# Antibody Fv design against a Runella sorting domain protein

The target is a secretion system C-terminal sorting domain-containing protein from unclassified Runella, possibly a single domain of it.

Target sequence: MTDNGLFATVLPNPVTNMLRLKIQDSKGQVVQTVLTDASGRQVMGRKFVPETNTHQEEFGVSELPTGMYFLKVTTADQQATLKVVKVQ

Starting Fv, with heavy (HC) and light (LC) chains each numbered sequentially: VH: EVQLQQSGAELVRPGALVKLSCKASGFTSTNYPLHWVKQRPEQGLEWIGWIILNRRQTIYDPRFRGKASITADTSSNTAYLQLSSLTSEDAAVYYCATFGEFDLHESDYWGQGTTLTVSA VL: DIQMTQSPSSLFASLGGKVTITCKASQDTFNDLAWFQHKPGKGPRLLIHYASNLLPGIPSRFSGSGSGRDYSFSISNLEPEDIATYYCLQFFLEDTFGGGTKLEIK

Predicted structure:
Amino acid sequence: MTDNGLFATVLPNPVTNMLRLKIQDSKGQVVQTVLTDASGRQVMGRKFVPETNTHQEEFGVSELPTGMYFLKVTTADQQATLKVVKVQ
Amino acid sequence: EVQLQQSGAELVRPGALVKLSCKASGFTSTNYPLHWVKQRPEQGLEWIGWIILNRRQTIYDPRFRGKASITADTSSNTAYLQLSSLTSEDAAVYYCATFGEFDLHESDYWGQGTTLTVSA
Amino acid sequence: DIQMTQSPSSLFASLGGKVTITCKASQDTFNDLAWFQHKPGKGPRLLIHYASNLLPGIPSRFSGSGSGRDYSFSISNLEPEDIATYYCLQFFLEDTFGGGTKLEIK
């Protein structure tokens, strides 16, 4: 999988307060998301079931330290890891 | 403080229907899965399914589809487990729980369990 | 859809000894695996999450390891309070408990 595919994208990147995840082709599937910091520690996560094939989730990240993070987005059929840069 | 408060013990007849409740309080978000778990003596733990309270989205173990129905009342942060067409195989302790799967600072939280007895 | 095979189903061990319990998943769980202790008359308790991360307050004689499909849980320096049934739980996408391992200490 590529992190620039149609399955999953994030905006804005870099991010300050609110990270928007767009997910494609996942209607009715469990989507699992995990955000890890640069050391591999999990800092937040979410499970949900999109009701449409184009779905958006919002993650509040204002309290996270500045740095590099990785958002892993997984369904039964697909996965992506997205690099996220948190700035002031 | 985080608490999961379950409804009291139930004694029901075969073929009946029962609805168990689990009130969540003290959680900072309702975006976490709230799980239902069945425990029978000498049988172990079985995962029934989860619900995300603020979305009322549910997922079930295939073995419980048609048997279990998980619903929620978001105004009271209460989840429900409905069991239909009860048989002796449904007699168990039922737990609601969170498993701490969102970050390392969260522990698991378990309700006290609800004992369901099915007798003629 | 992930099946979990937990082995053995029961164990007998001596005080001060060491035991190892395994769980094998039907597919990769990406370290979304937890270990629970369940004592008679009490609710379950999480010991280890994400395969190897010991929860605060859990003694260091408990440990977990593994990745992919194969996971292990060990208790060293066994104490009488360790008499319990132990379960793995995979929580990748859906959730599945292993069949459990009843530990008895002689």
């Amino acid at each position: 999988m590529t992190d620039n595919g149609l399955f999953a994208t994030v905006l804005p990147n870099p991010v300050t307060n609110m990270l928007r995840l767009k997910i494609q082709d996942s209607k009715g599937q469990v989507v699992q998301t995990v955000l890890t910091d640069a050391s591999g520690r999990q800092v937040m996560g979410r499970k949900f079931v999109p009701e449409t094939n184009t779905h958006q989730e919002e993650f509040g990240v204002s309290e996270l330290p500045t740095g590099m993070y990785f958002l892993k987005v997984t369904t039964a059929d697909q996965q992506a890891t997205l690099k996220v840069v948190k700035v002031q | 403080e985080v608490q999961l408060q379950q409804s009291g013990a139930e004694l029901v007849r075969p073929g009946a229907l029962v609805k168990l409740s689990c009130k969540a309080s003290g959680f900072t978000s309702t975006n976490y899965p709230l799980h239902w778990v069945k425990q029978r003596p000498e049988q172990g733990l079985e995962w029934i399914g989860w619900i995300i309270l603020n979305r009322r989205q549910t997922i079930y173990d295939p073995r419980f589809r048609g048997k279990a129905s998980i619903t929620a009342d978001t105004s009271s942060n209460t989840a429900y487990l409905q069991l239909s067409s009860l048989t002796s195989e449904d007699a168990a302790v039922y737990y609601c729980a969170t498993f701490g799967e969102f970050d390392l600072h969260e522990s698991d939280y378990w309700g006290q369990g609800t004992t369901l007895t099915v007798s003629a | 859809d992930i099946q979990m095979t937990q082995s053995p189903s029961s164990l007998f061990a001596s005080l001060g000894g060491k035991v190892t319990i395994t769980c094998k998943a039907s597919q990769d769980t990406f370290n979304d695996l937890a270990w629970f202790q369940h004592k008679p008359g009490k609710g379950p308790r999480l010991l280890i999450h994400y395969a190897s991360n010991l929860l605060p307050g859990i003694p260091s004689r408990f440990s977990g390891s593994g990745s992919g499909r194969d996971y292990s849980f060990s208790i060293s320096n066994l104490e009488p309070e360790d008499i319990a049934t132990y379960y793995c739980l995979q929580f990748f996408l859906e959730d599945t408990f292993g069949g459990g391992t009843k530990l008895e200490i002689k």

All structures and outcomes here are computational predictions, and none comes from an assay.

## 1. Mutant at HC 104

Introducing L to Y at position 104, in HC CDR-H3, greatly increases predicted affinity. The leucine only grazes target Q42. The tyrosine packs against target R41, hydrogen-bonds to it and makes a backbone hydrogen bond with Q42. A polar aromatic ring plausibly suits the long, charged arginine. This mutant becomes the template, the design that later swaps build on.

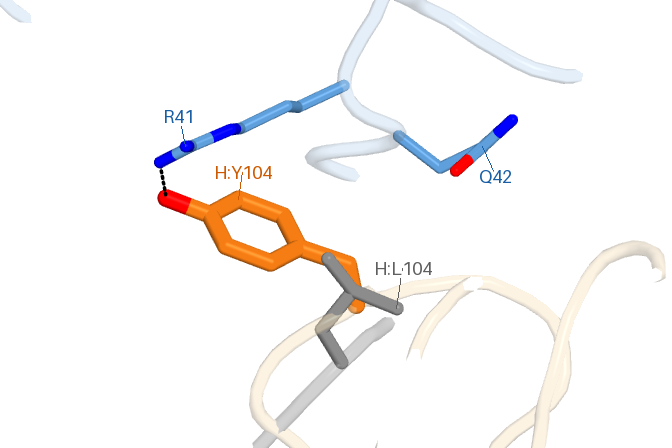
HC L to Y at position 104 beside target R41 and Q42, with the old side chain gray, the new one orange and the target blue. Dashes in these pictures mark polar contacts in a single prediction; the text counts only contacts that most of the models share.

## 2. Mutant at HC 55, HC 102 and LC 32

R to W at HC position 55, F to L at HC position 102 and D to Q at LC position 32 together bring a large predicted loss in complex formation. In the template, HC R55 forms a salt bridge with target E57, HC F102 packs on target V34 and M44 through K47, and LC D32 hydrogen-bonds to target Q32. The mutant has no reliable pose, and no single swap can be blamed.

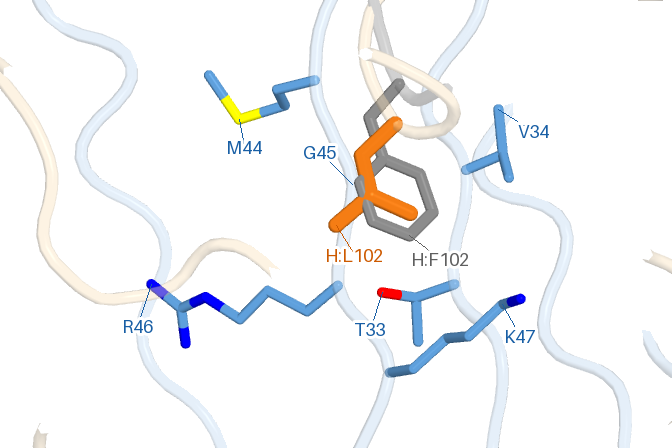
HC F to L at position 102, overlaid on the template pose, near target V34 and M44 through K47.

## 3. Mutant at HC 102, HC 103 and LC 92

With F to L at HC position 102, D to Y at HC position 103 and F to L at LC position 92, interaction is expected to be strongly disfavoured. HC D103 makes little contact in the template, while LC F92 rests on target T74. Shrinking both phenylalanines may cost packing, but the mutant's placement is too uncertain to tell.

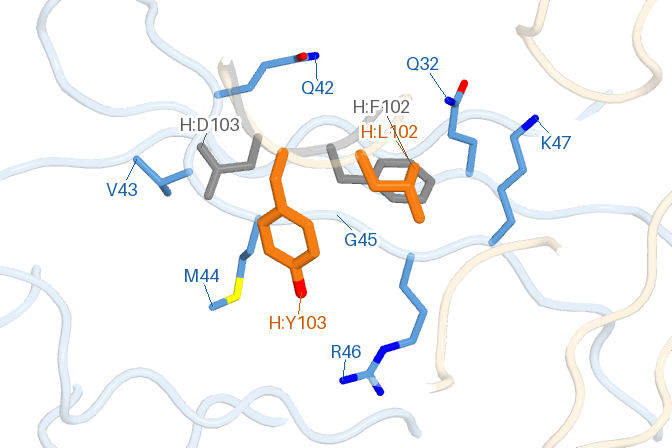
HC F to L at position 102 and D to Y at position 103, with target Q42, V43 and G45 through K47.

## 4. Mutant at HC 102

Introducing F to L at HC position 102 alone sharply lowers predicted affinity. The leucine still packs on target G45 and R46 but loses V34, M44 and K47, and HC Y104 loses its hydrogen bond to target R41. In this template, the broad ring seems to help seat CDR-H3.

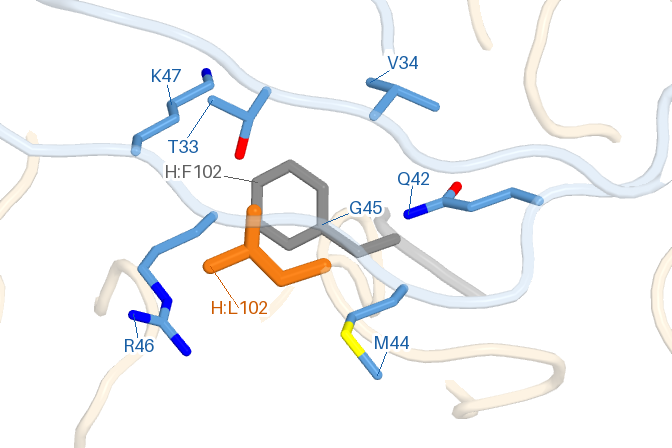
HC F to L at position 102 among target V34 and M44 through K47.

## 5. Mutant at HC 103, LC 92 and LC 95

For D to M at HC position 103, F to T at LC position 92 and D to W at LC position 95, the computed consequence is a large loss. No dependable pose emerges. Tryptophan cannot reproduce the salt bridge from LC D95 to target K47, which is one possible cause.

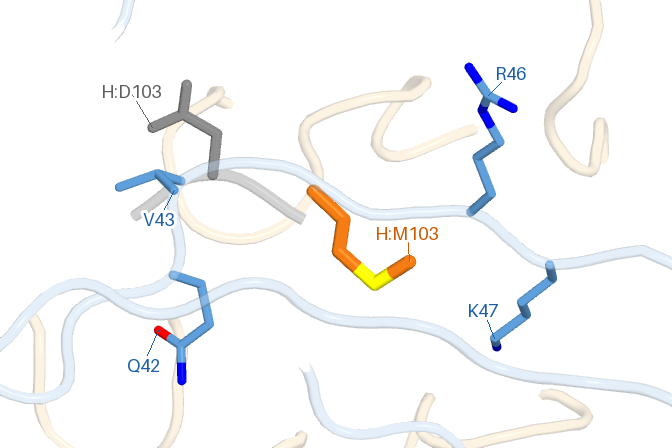
HC D to M at position 103, overlaid on the template pose, near target Q42 and V43.

## 6. Mutant at HC 55

Under R to P at HC position 55, in CDR-H2, binding is predicted to be strongly disfavoured. The arginine pairs with target E57 and packs on F48, despite the like charge of R46 nearby. Proline has neither the charge nor the reach and may distort the loop, though the pose is too uncertain to confirm this.

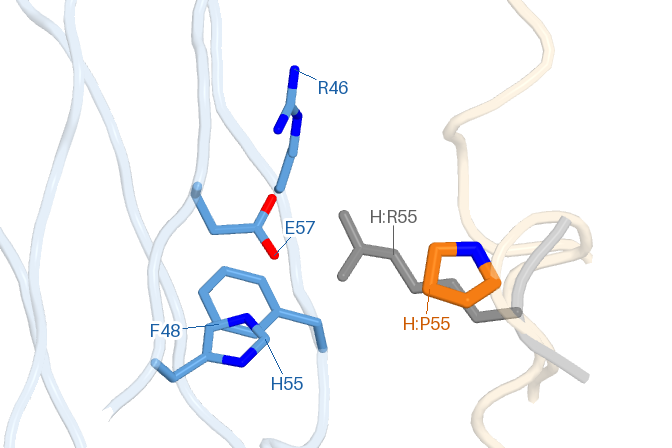
HC R to P at position 55, overlaid on the template pose, with target R46, F48 and E57.

## 7. Mutant at HC 103, HC 104 and LC 30

Introducing D to G at HC position 103, Y to F at HC position 104 and F to S at LC position 30 decreases predicted affinity. LC S30 gains a hydrogen bond to target K72, and HC G103 makes no stable contact. HC F104 still packs on target R41 but loses the hydrogen bonds to R41 and Q42. The missing hydroxyl or a looser glycine-containing loop could be responsible.

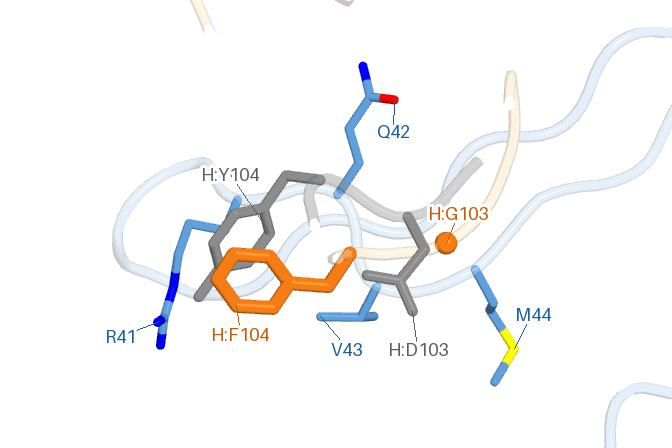
HC Y to F at position 104 and D to G at position 103 beside target R41 through M44.

## 8. Mutant at LC 30, LC 32 and LC 92

In the LC, F to D at position 30, D to Q at position 32 and F to L at position 92 yield a predicted gain in complex formation. Where F30 only brushes target K72, D30 in CDR-L1 packs against it and forms a salt bridge. LC Q32 keeps the hydrogen bond to target Q32, and LC L92 keeps the packing on target T74. The charge pair is the likeliest explanation, although it is not tested alone. This mutant is the new template.

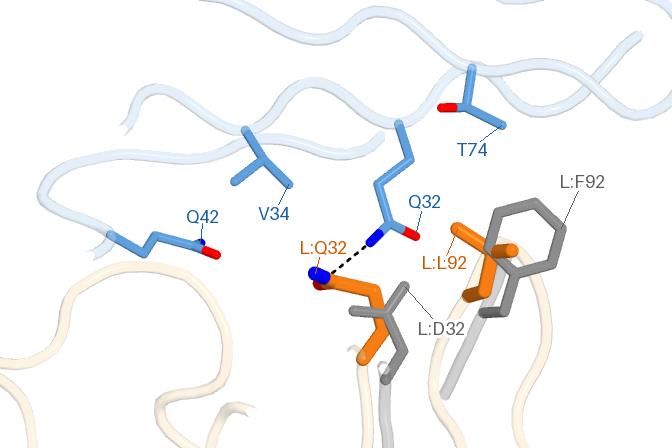
LC D to Q at position 32 and F to L at position 92, with target Q32 and T74.

## 9. Mutant at HC 52, HC 55 and LC 50

With I to W at HC position 52, R to K at HC position 55 and Y to P at LC position 50, interaction is expected to be disfavoured. HC W52 adds packing on target R46 and F48. However, HC K55 loses the salt bridge to target E57 despite staying positive, and LC P50 loses the hydrogen bond to target Q42. These losses may outweigh the added packing.

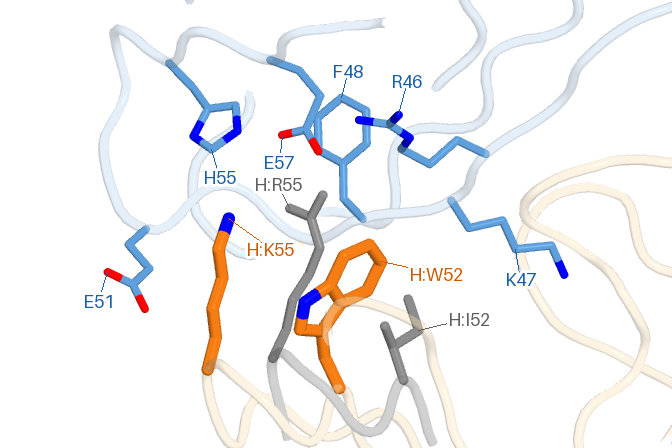
HC R to K at position 55 and I to W at position 52, with target R46, F48 and E57.

## 10. Mutant at LC 92

Introducing L to Y at LC position 92, in CDR-L3, lowers predicted affinity. Both residues pack on target T74, so the contacts do not explain the difference.

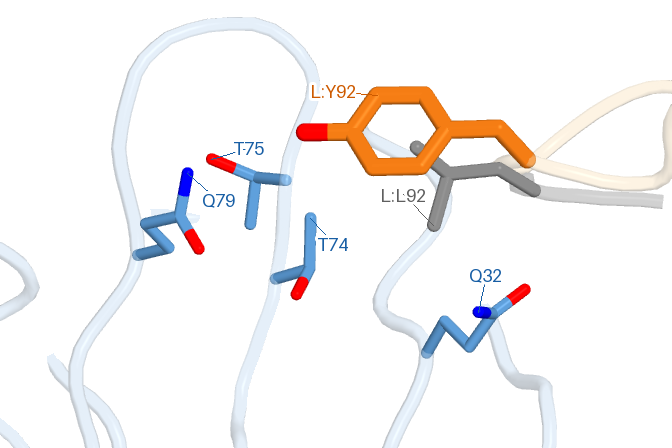
LC L to Y at position 92 near target T74 and T75.

## 11. Mutant at HC 55

The modelled consequence of R to V at HC position 55 is a loss in binding. The short, neutral valine keeps no lasting contact with the target, giving up both E57 and F48. It also removes the like charge near target R46, which apparently does not compensate.

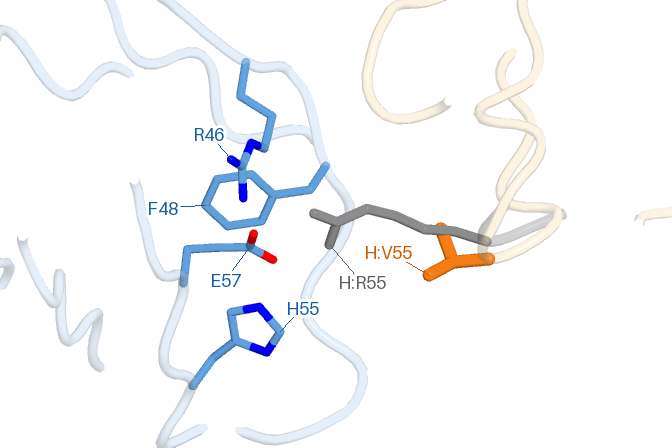
HC R to V at position 55, with target R46, F48 and E57.

## 12. Mutant at HC 55

Under R to L at HC position 55, interaction is predicted to be strongly disfavoured, and the complex cannot be placed with confidence. Leucine cannot pair with target E57, which again suggests that the salt bridge matters. Why it fares worse than valine is unclear.

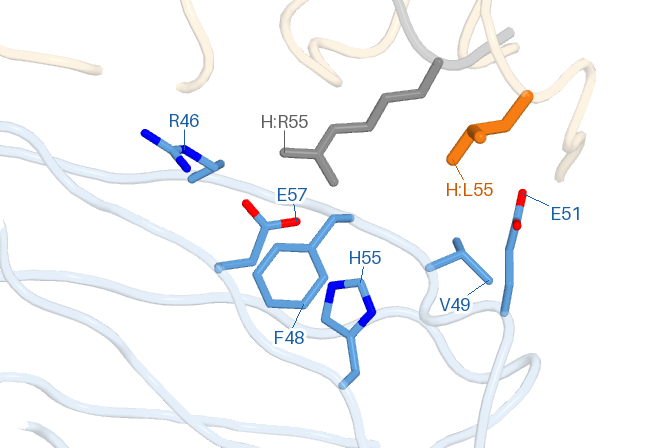
HC R to L at position 55, with target R46, F48 and E57.

## 13. Mutant at HC 59, LC 92 and LC 93

Introducing I to L at HC position 59, L to M at LC position 92 and L to R at LC position 93 greatly decreases predicted affinity and leaves no credible pose. In the template, HC I59 and LC L93 both pack on target V30, and the L93 backbone hydrogen-bonds to target Q32 and K47. An arginine may fit poorly between the hydrophobic V30 and positive K47, but its effect is not isolated.

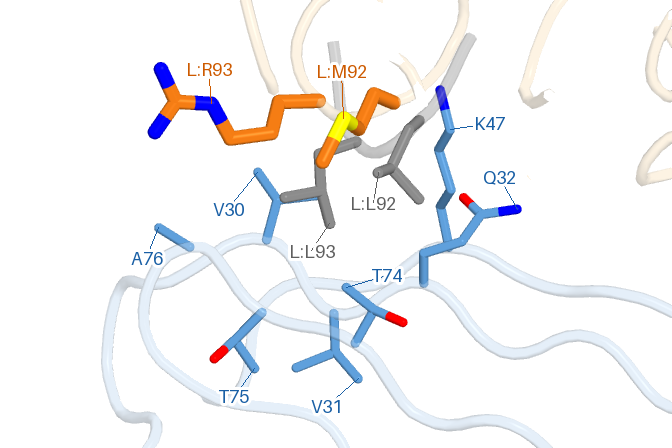
LC L to R at position 93 and L to M at position 92, with target V30, Q32, K47 and T74.

## 14. Mutant at HC 101, HC 104 and LC 50

E to R at HC position 101, Y to A at HC position 104 and Y to D at LC position 50 amount to a predicted loss. HC R101 preserves the backbone hydrogen bond to target Q42. HC A104 gives up target R41 and V43, and LC D50 hardly reaches target Q42. Removing both tyrosines probably leaves this edge poorly covered.

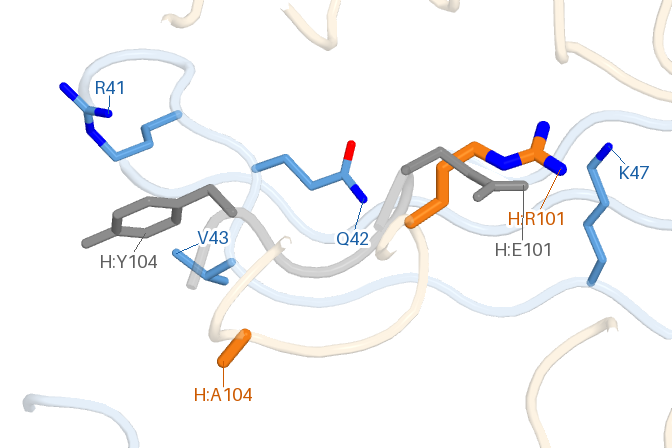
HC E to R at position 101 and Y to A at position 104, with target R41 through V43.

## 15. Mutant at HC 101, HC 104 and LC 92

With E to L at HC position 101, Y to G at HC position 104 and L to F at LC position 92, binding is expected to be strongly disfavoured. HC L101 loses the backbone bond to target Q42, and HC G104 has no persistent contact. LC F92 still packs on target T74, so the CDR-H3 swaps are the likelier cause.

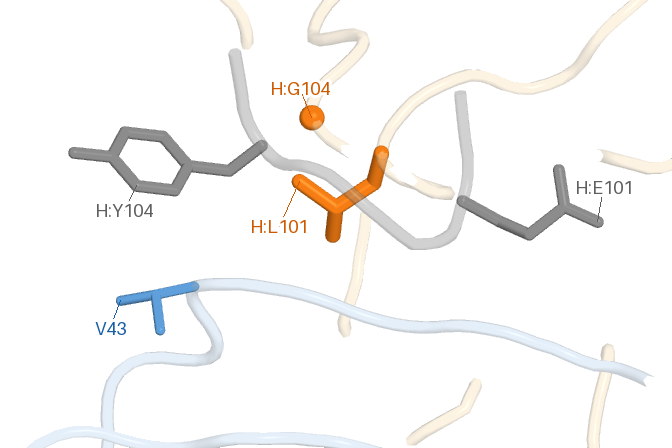
HC E to L at position 101 and Y to G at position 104 near target V43, with the template overlaid on the mutant pose.

## 16. Mutant at HC 33, HC 102 and LC 91

Introducing P to L at HC position 33, F to L at HC position 102 and F to D at LC position 91 increases predicted affinity. HC L33 packs on target K47, which the proline only skims. LC D91 keeps its backbone bond to K47 and adds a salt bridge to it, plus a backbone bond to target Q32. HC L102 trades a backbone bond with target G45 for one with Q42.

That leucine is costly alone in mutant 4, so the new K47 contacts or the changed template may offset it. This mutant is carried forward.

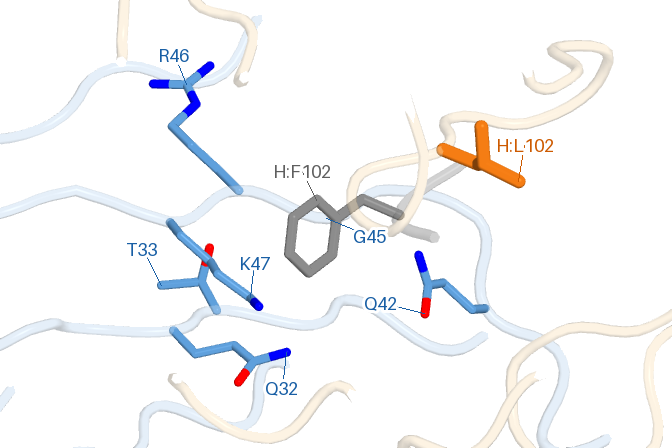
HC F to L at position 102, with target Q42 and G45 through K47.

## What the predictions favor

The best design combines the swaps of mutants 1, 8 and 16. Its modelled interface is confident, and it is predicted to bind far better than the start.

Final Fv: VH: EVQLQQSGAELVRPGALVKLSCKASGFTSTNYLLHWVKQRPEQGLEWIGWIILNRRQTIYDPRFRGKASITADTSSNTAYLQLSSLTSEDAAVYYCATFGELDYHESDYWGQGTTLTVSA VL: DIQMTQSPSSLFASLGGKVTITCKASQDTDNQLAWFQHKPGKGPRLLIHYASNLLPGIPSRFSGSGSGRDYSFSISNLEPEDIATYYCLQDLLEDTFGGGTKLEIK

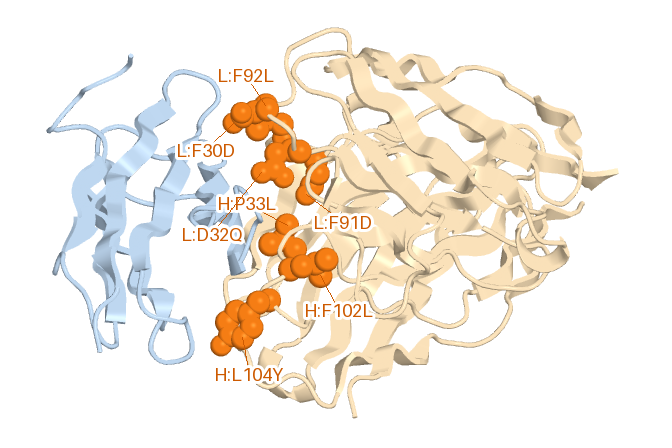
The final complex, with the target pale blue, the binder pale orange and side chains that differ from the start as orange spheres.

The predictions favor acidic partners for the target's lysines: LC D91 and D95 for K47, and LC D30 for K72. HC L33 and W50 also pack on K47, while HC I59 and LC L93 give hydrophobic cover to target V30. Target Q32 takes hydrogen bonds from LC Q32 and the CDR-L3 backbone.

The clearest single-swap evidence favors arginine at HC 55, facing target E57, and tyrosine at HC 104. That tyrosine first engages target R41, but in the final model it packs on L64 and makes a backbone bond with V43. LC Y50 covers target V34, T36 and Q42 alongside it.

The predictions argue against neutral residues at HC 55 and tyrosine at LC 92. Less certainly, since the swaps come in groups, they disfavour small residues at HC 104, arginine at LC 93 and removing the acid at LC 95. Leucine at HC 102 is supported only together with the other final swaps.